# A nanobody against Tsuneonella CutA: design review

The nanobody covers a mostly helical surface of the divalent-cation tolerance protein CutA from Tsuneonella. Two helical stretches and nearby loops present a mix of hydrophobic side chains, acidic groups and exposed backbone. Every structure and outcome here is computed, with no affinity measurement behind it.

Target sequence: MSLGAPALIWTPVDTAENARNLAISIVGSGLAACANVIGPIESHFVWKGAMQRSEEYGVLIKLDARTLDAAVAMVEELHVYDVPVVIGWRADSAPPATLAFLAYGLD

Starting nanobody: QVQLQESGGGLVQPGGSLRLSCAASGSISSKDIVGWYRQAPGKQREPVAISFSRSKTNYAEPVKGRFTISRDNAQNKVYLQMNSLKPEDTAVYYCWLLDKRTLTNSWGQGTQVTVSS

The predicted pose of the binder on its target:
């Protein structure tokens, strides 16, 4: 039986509650095995020509690469921002136990 | 919570077509996310087609160009048109709905699709 490859998604959100809701929803949909809420984080960006700094919460989603594109689309759909930053990528390596967990946690 | 019931599964020859239907017990809002997942024997349940708000869709790579998800919110129905069926499409197909406001998932009981040569 061929196991999938590991994949990750990163997306920041404005509050811990919204991060939690996103994490619960993506895991509940079966598209991802688990999600971590990380924060507070310090975000730096340029807005209207000026450097901005804000407090956000990151959601790190761990999943099987077979569902990566669907999960990225779902995260964008469920996100509270109108134009969120959602970045997904395939990882090169994980031990067999991790690969099994990512595949079995799709439910 | 919405209850979902699939129909339209069955036995079909390779190259054939089937149309799956999913009836919802309550109203399907245009903002709800709906989809079809499948589970083949000895394999994990996987997404097949997901219809997001505003007509955006995602299809699993093996089914792109062959399967089409559609929805009729007025009749509270979701469909999966399956064309050019292959033996590897054999699986139990599950209808799925996510209420975007409450973040509540609903699953159907599944309908069997068998594609045999």
């Amino acid at each position: 039986m061929s196991l999938g490859a590991p994949a990750l998604i990163w997306t920041p959100v404005d509050t811990a509650e919204n991060a939690r809701n996103l994490a619960i929803s993506i895991v509940g949909s079966g598209l991802a095995a688990c999600a971590n809420v990380i924060g507070p984080i310090e975000s730096h960006f340029v807005w209207k020509g000026a450097m901005q700094r804000s407090e956000e919460y990151g959601v790190l989603i761990k999943l099987d690469a077979r569902t990566l594109d669907a999960a990225v689309a779902m995260v964008e759909e469920l996100h509270v921002y109108d134009v969120p930053v959602v970045i997904g990528w395939r990882a090169d390596s994980a031990p067999p136990a991790t690969l099994a967990f990512l595949a079995y946690g799709l439910d | 919570q919405v209850q979902l019931q699939e129909s339209g599964g069955g036995l079909v020859q390779p190259g054939g077509s089937l149309r799956l239907s999913c009836a919802a017990s309550g109203s399907i809002s245009s903002k709800d996310i709906v989809g079809w997942y499948r589970q083949a024997p000895g394999k994990q349940r996987e997404p097949v087609a997901i219809s997001f708000s505003r007509s955006k869709t995602n299809y699993a790579e093996p089914v792109k160009g062959r399967f089409t998800i559609s929805r009729d919110n007025a009749q509270n129905k979701v469909y999966l048109q399956m064309n050019s069926l292959k033996p590897e499409d054999t699986a139990v197909y599950y209808c799925w709905l996510l209420d975007k406001r409450t973040l509540t998932n609903s699953w159907g009981q599944g309908t069997q699709v068998t594609v045999s040569s």

Residues are numbered sequentially along each chain, not by an antibody scheme. Each candidate is one mutation of the current lead, initially the starting nanobody, and is compared with that lead.

## 1. F52W

The binder's F52, in CDR2, rests against target A73, M74 and E77, and this candidate enlarges it to tryptophan. The result is a large predicted loss. The complex cannot be modelled with confidence, so its contacts are unknown; the double ring may be too bulky for this helix face.

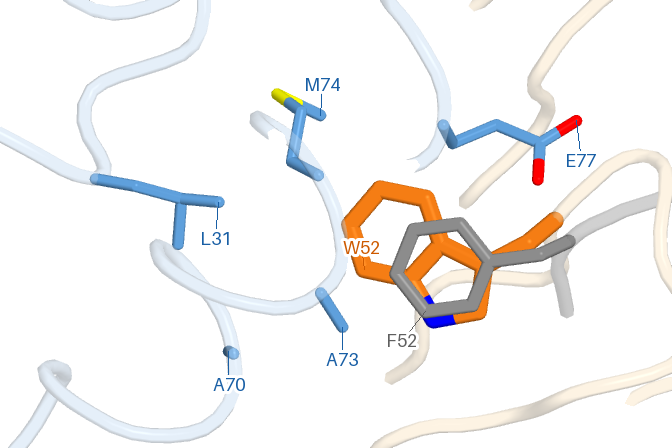
F52W near target L31, A70, A73, M74 and E77, with the old side chain in gray, the new one in orange and target residues in blue. Only one of the repeated predictions is pictured each time, with dashes for its possible hydrogen bonds; the discussion ignores those that don't recur across predictions.

## 2. N105Q

In CDR3, N105 hydrogen-bonds to the backbone of target G28. Lengthened to glutamine, it outperforms the current lead in silico, and N105Q is carried forward. Q105 bonds to the backbone of target S25 and S29 while lying against G28 and S29, and binder Q44 picks up contact with target D107. The extra methylene probably brings the amide within better reach of the exposed backbone.

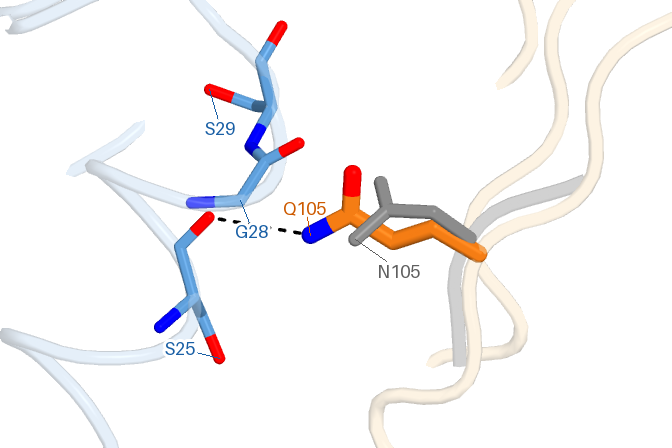
N105Q beside target S25, G28 and S29.

## 3. I33F

The binder's I33, in CDR1, touches target M74, E77 and L78. With phenylalanine here, the candidate scores far below the current lead. The ring meets the same residues, but binder S53 loses its hydrogen bonds to E77 and binder I50 leaves M74. New contacts from the binder's K56, K100 and Q105 do not compensate. The larger side chain seems to push CDR2 out of position.

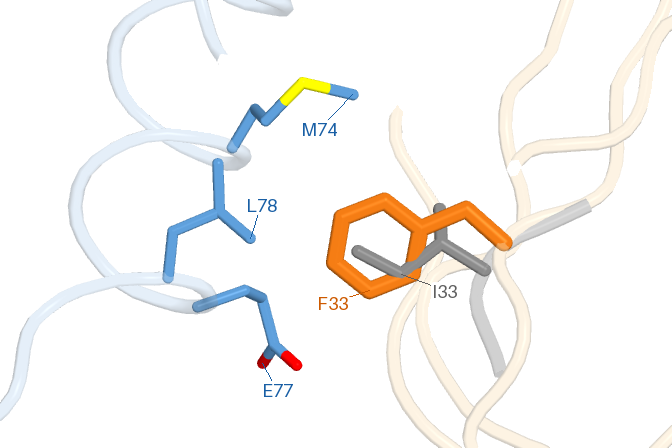
I33F with target M74, E77 and L78.

## 4. N58T

Threonine replaces N58, a CDR2 residue in contact with target A70. This brings a predicted gain, and the current lead now carries both N58T and N105Q. T58 still touches A70, while binder K56 trades its salt bridge to target E76 for contact with A73. A compact, branched side chain may sit better against the small alanine, though the effect cannot be separated from the change at K56.

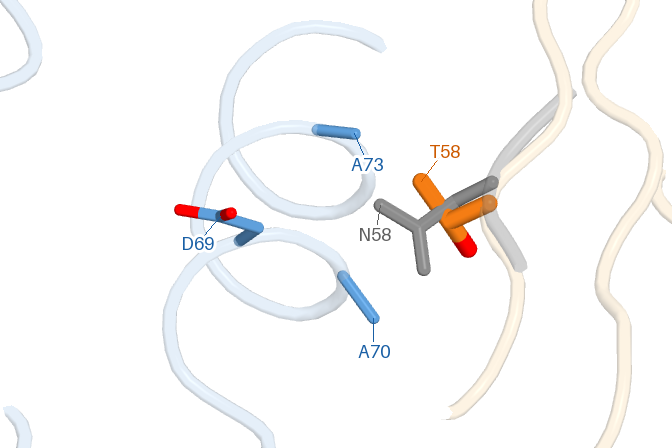
N58T near target D69, A70 and A73.

## 5. T104E

T104 in CDR3 has no lasting contact with the target, and the mutation gives it a negative charge. The candidate scores level with the current lead and is not kept. Glutamate also stays clear of the target, which probably explains the tolerance.

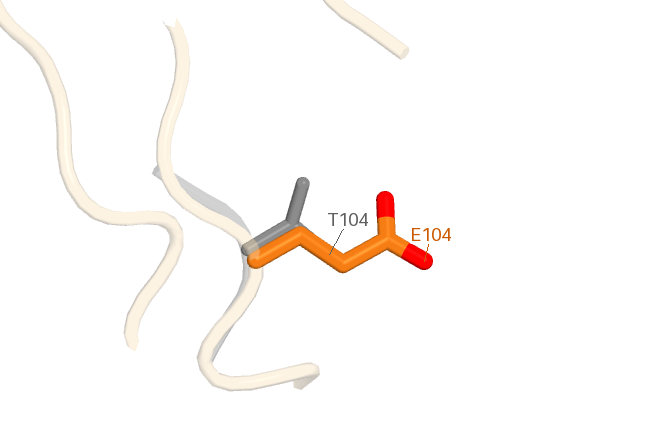
T104E, with no target residue near enough to draw.

## 6. F52K

Lysine takes the place of the binder's F52 ring, which covers target A73, M74 and E77. The candidate underperforms by a wide margin in silico and yields no reliable binding pose. Although E77 offers an opposite charge, a flexible, charged chain is probably a poor substitute for a flat hydrophobic surface over A73 and M74.

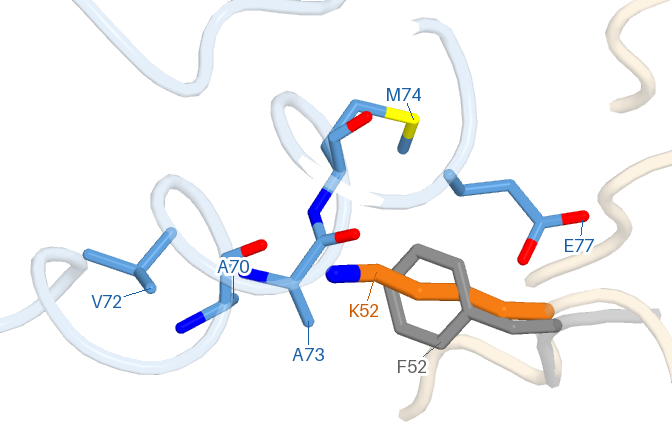
F52K laid onto the earlier design's pose, with target A70, V72, A73, M74 and E77.

## 7. L98I

L98 in CDR3 leans against target L78 and is exchanged for its isomer, isoleucine. A predicted loss follows. I98 still touches L78, so the contacts do not explain the drop; branching closer to the backbone may fit less well.

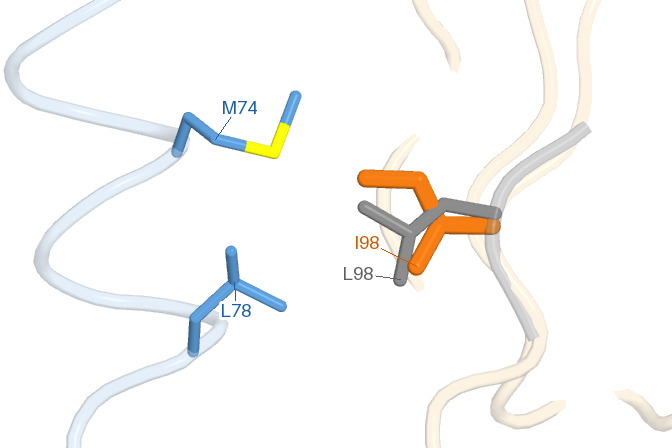
L98I beside target M74 and L78.

## 8. Q105N

The binder's Q105 bonds to the backbone of target S25 and S29 and lies against G28 and S29. Restoring asparagine, now alongside T58, scores far below the current lead. N105 only grazes G28, and binder I33 loses target L78. The direction agrees with candidate 2 and suggests that the amide needs glutamine's length.

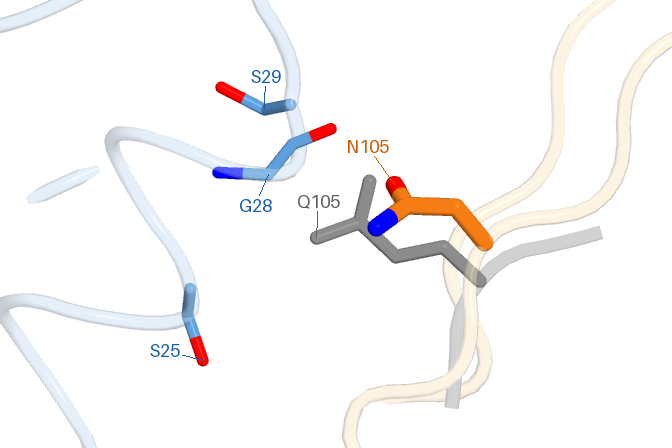
Q105N with target S25, G28 and S29.

## 9. Q105T

Threonine is tried at the same binder position, replacing the amide that bonds to target S25 and S29. The predicted loss is large. T105 makes no consistent contact with the target, and binder I33 again parts from L78. Polarity alone appears insufficient when the side chain cannot span the gap.

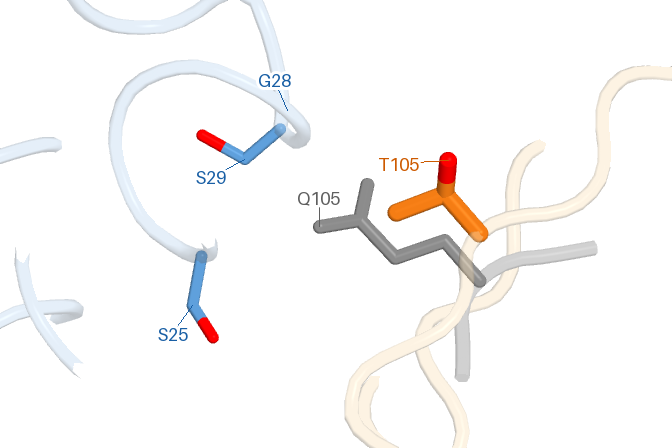
Q105T near target S25, G28 and S29.

## 10. K100R

K100 in CDR3 lies along target E77, forms a salt bridge with it and hydrogen-bonds to its backbone. Arginine neither outperforms nor underperforms in silico, so lysine stays. R100 lacks the salt bridge but bonds to the backbone of both E77 and L78 and rests against L78. Either long, basic side chain seems able to hold this end of the helix.

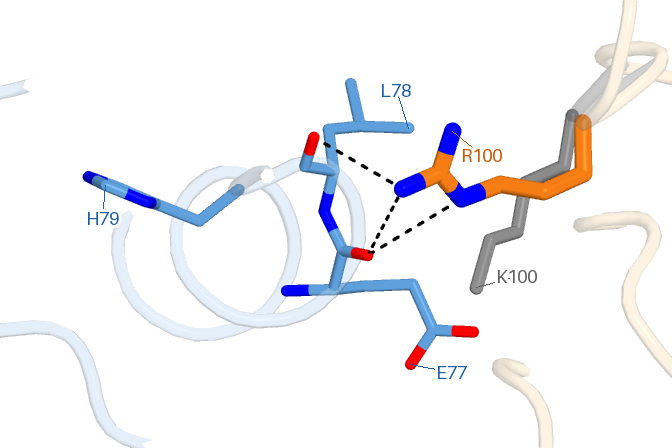
K100R with target E77, L78 and H79.

## 11. K100S

This mutation shortens the binder's K100, with its hold on the side chain and backbone of target E77, to serine. It produces a large predicted loss. S100 falls short of the target, and other CDR3 contacts go too: L98 with target L78, L103 with N21, and Q105's bond to S25, although Q105 gains one to G28. A long residue at 100 probably anchors the whole loop.

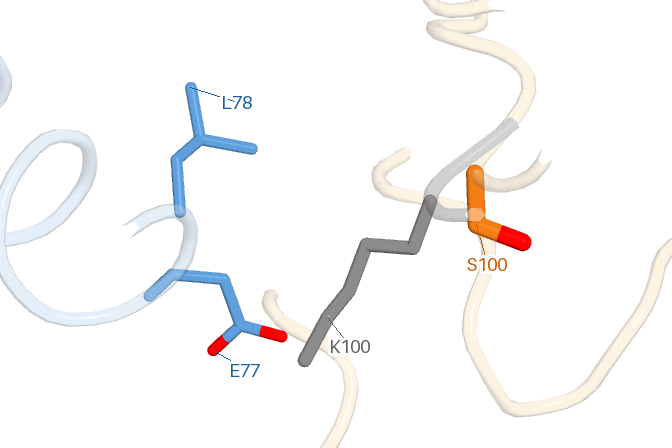
K100S near target E77 and L78.

## 12. F52L

Leucine replaces the binder's F52 over target A73, M74 and E77. The candidate scores below the current lead. L52 keeps those contacts, while binder K56 moves from A73 back to its salt bridge with E76. Together with the larger losses for tryptophan and lysine, this suggests a site that needs a medium-sized hydrophobic group and is best filled by a phenyl ring.

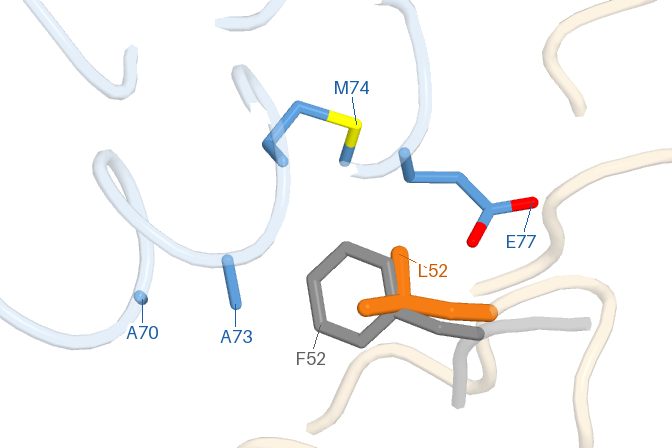
F52L with target A70, A73, M74 and E77.

## 13. T58F

The binder's T58, which touches target A70, becomes phenylalanine. In silico, this underperforms the current lead. F58 still meets A70, and binder K56 again exchanges A73 for the E76 salt bridge. The ring finds no additional partner, so its bulk may be more than this spot can use.

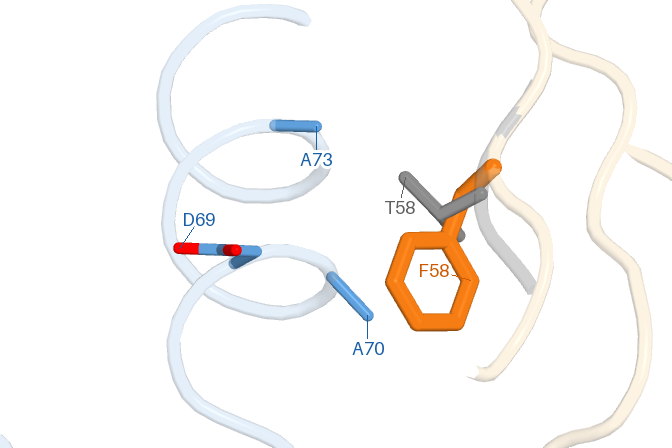
T58F near target D69, A70 and A73.

## 14. T58A

The same threonine next to target A70 is trimmed to alanine, giving a predicted loss. A58 retains the A70 contact, and binder K56 regains the E76 salt bridge without leaving A73. The contacts offer no clear explanation, but the results with asparagine, phenylalanine and alanine are consistent with a preference for threonine's size and shape.

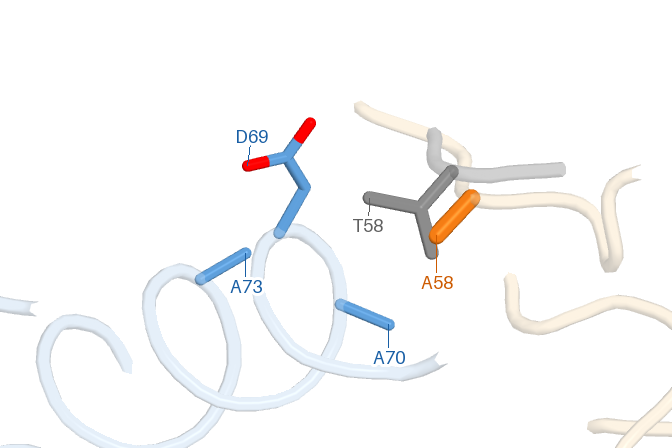
T58A beside target D69, A70 and A73.

## 15. I50V

I50 in CDR2 contacts target L31 and M74, and valine shortens it by one carbon. This candidate scores far below the current lead. V50 merely brushes A70, and the nanobody shifts on the target. Binder I33 loses E77 and L78, and binder Y37 loses its bond to the S29 backbone. New contacts form, from binder Q44 to target R66, F52 to A70 and K56 to E76, without making up the difference. Isoleucine's reach into the hydrophobic patch likely sets the nanobody's position.

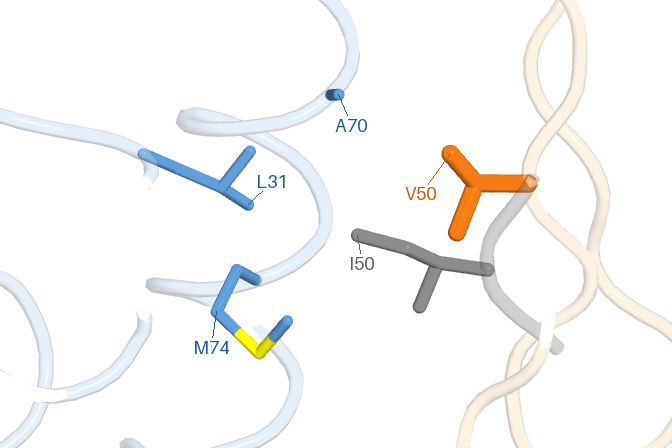
I50V with target L31, A70 and M74.

## 16. L103S

L103 in CDR3 rests against target N21 and is mutated to serine. The candidate underperforms in silico. S103 makes only glancing contact with target S25, and binder I33 loses L78. Although N21 is polar, leucine's larger surface probably supports this edge of the interface better than a small hydroxyl-bearing side chain.

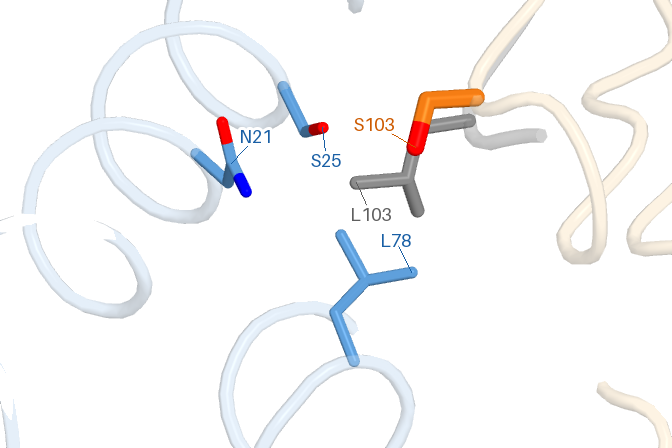
L103S near target N21, S25 and L78.

## The best design

The best design is candidate 4, carrying N58T and N105Q. It scores far above the starting nanobody, and its interface is predicted with confidence.

Final sequence: QVQLQESGGGLVQPGGSLRLSCAASGSISSKDIVGWYRQAPGKQREPVAISFSRSKTTYAEPVKGRFTISRDNAQNKVYLQMNSLKPEDTAVYYCWLLDKRTLTQSWGQGTQVTVSS

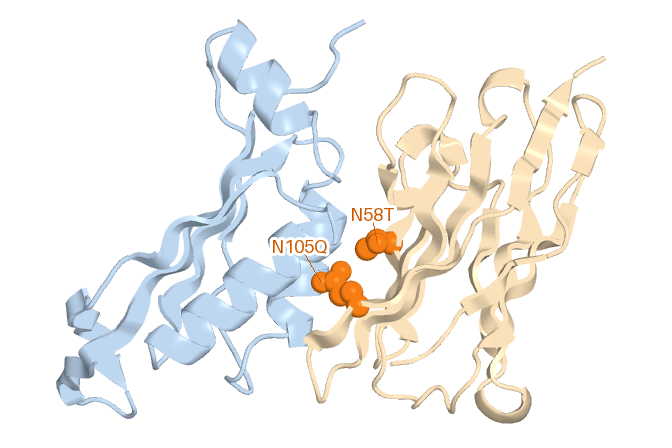
The final complex, with the target in pale blue, the binder in pale orange and side chains that differ from the start as orange spheres.

## What this target wants

The predictions favor a closely fitted hydrophobic center over target L31, A73, M74 and L78, supplied by binder I33, I50, F52 and L98. Binder W96 also contacts M74, though it is untested. Size and shape both appear to matter, since enlarging 33 or 52, shrinking 50 or 52, and rebranching 98 all bring predicted losses.

Around this center, the models favor side chains that reach the target's backbone: glutamine at binder 105 for S25 and S29, and lysine or arginine at 100 for E77. Threonine is preferred at 58 against A70, and leucine over serine at 103 against N21. Binder S53 and R54 also engage E77, and Y37 bonds to the S29 backbone, but none of these is varied. Position 104 tolerates glutamate.

The changes to avoid, by these predictions, are extra bulk in the center, lysine at 52, and shorter side chains at 50, 100, 103 or 105. The salt bridge from binder K56 to target E76 is a poor guide, as it is absent from the best design and present in several that score below it.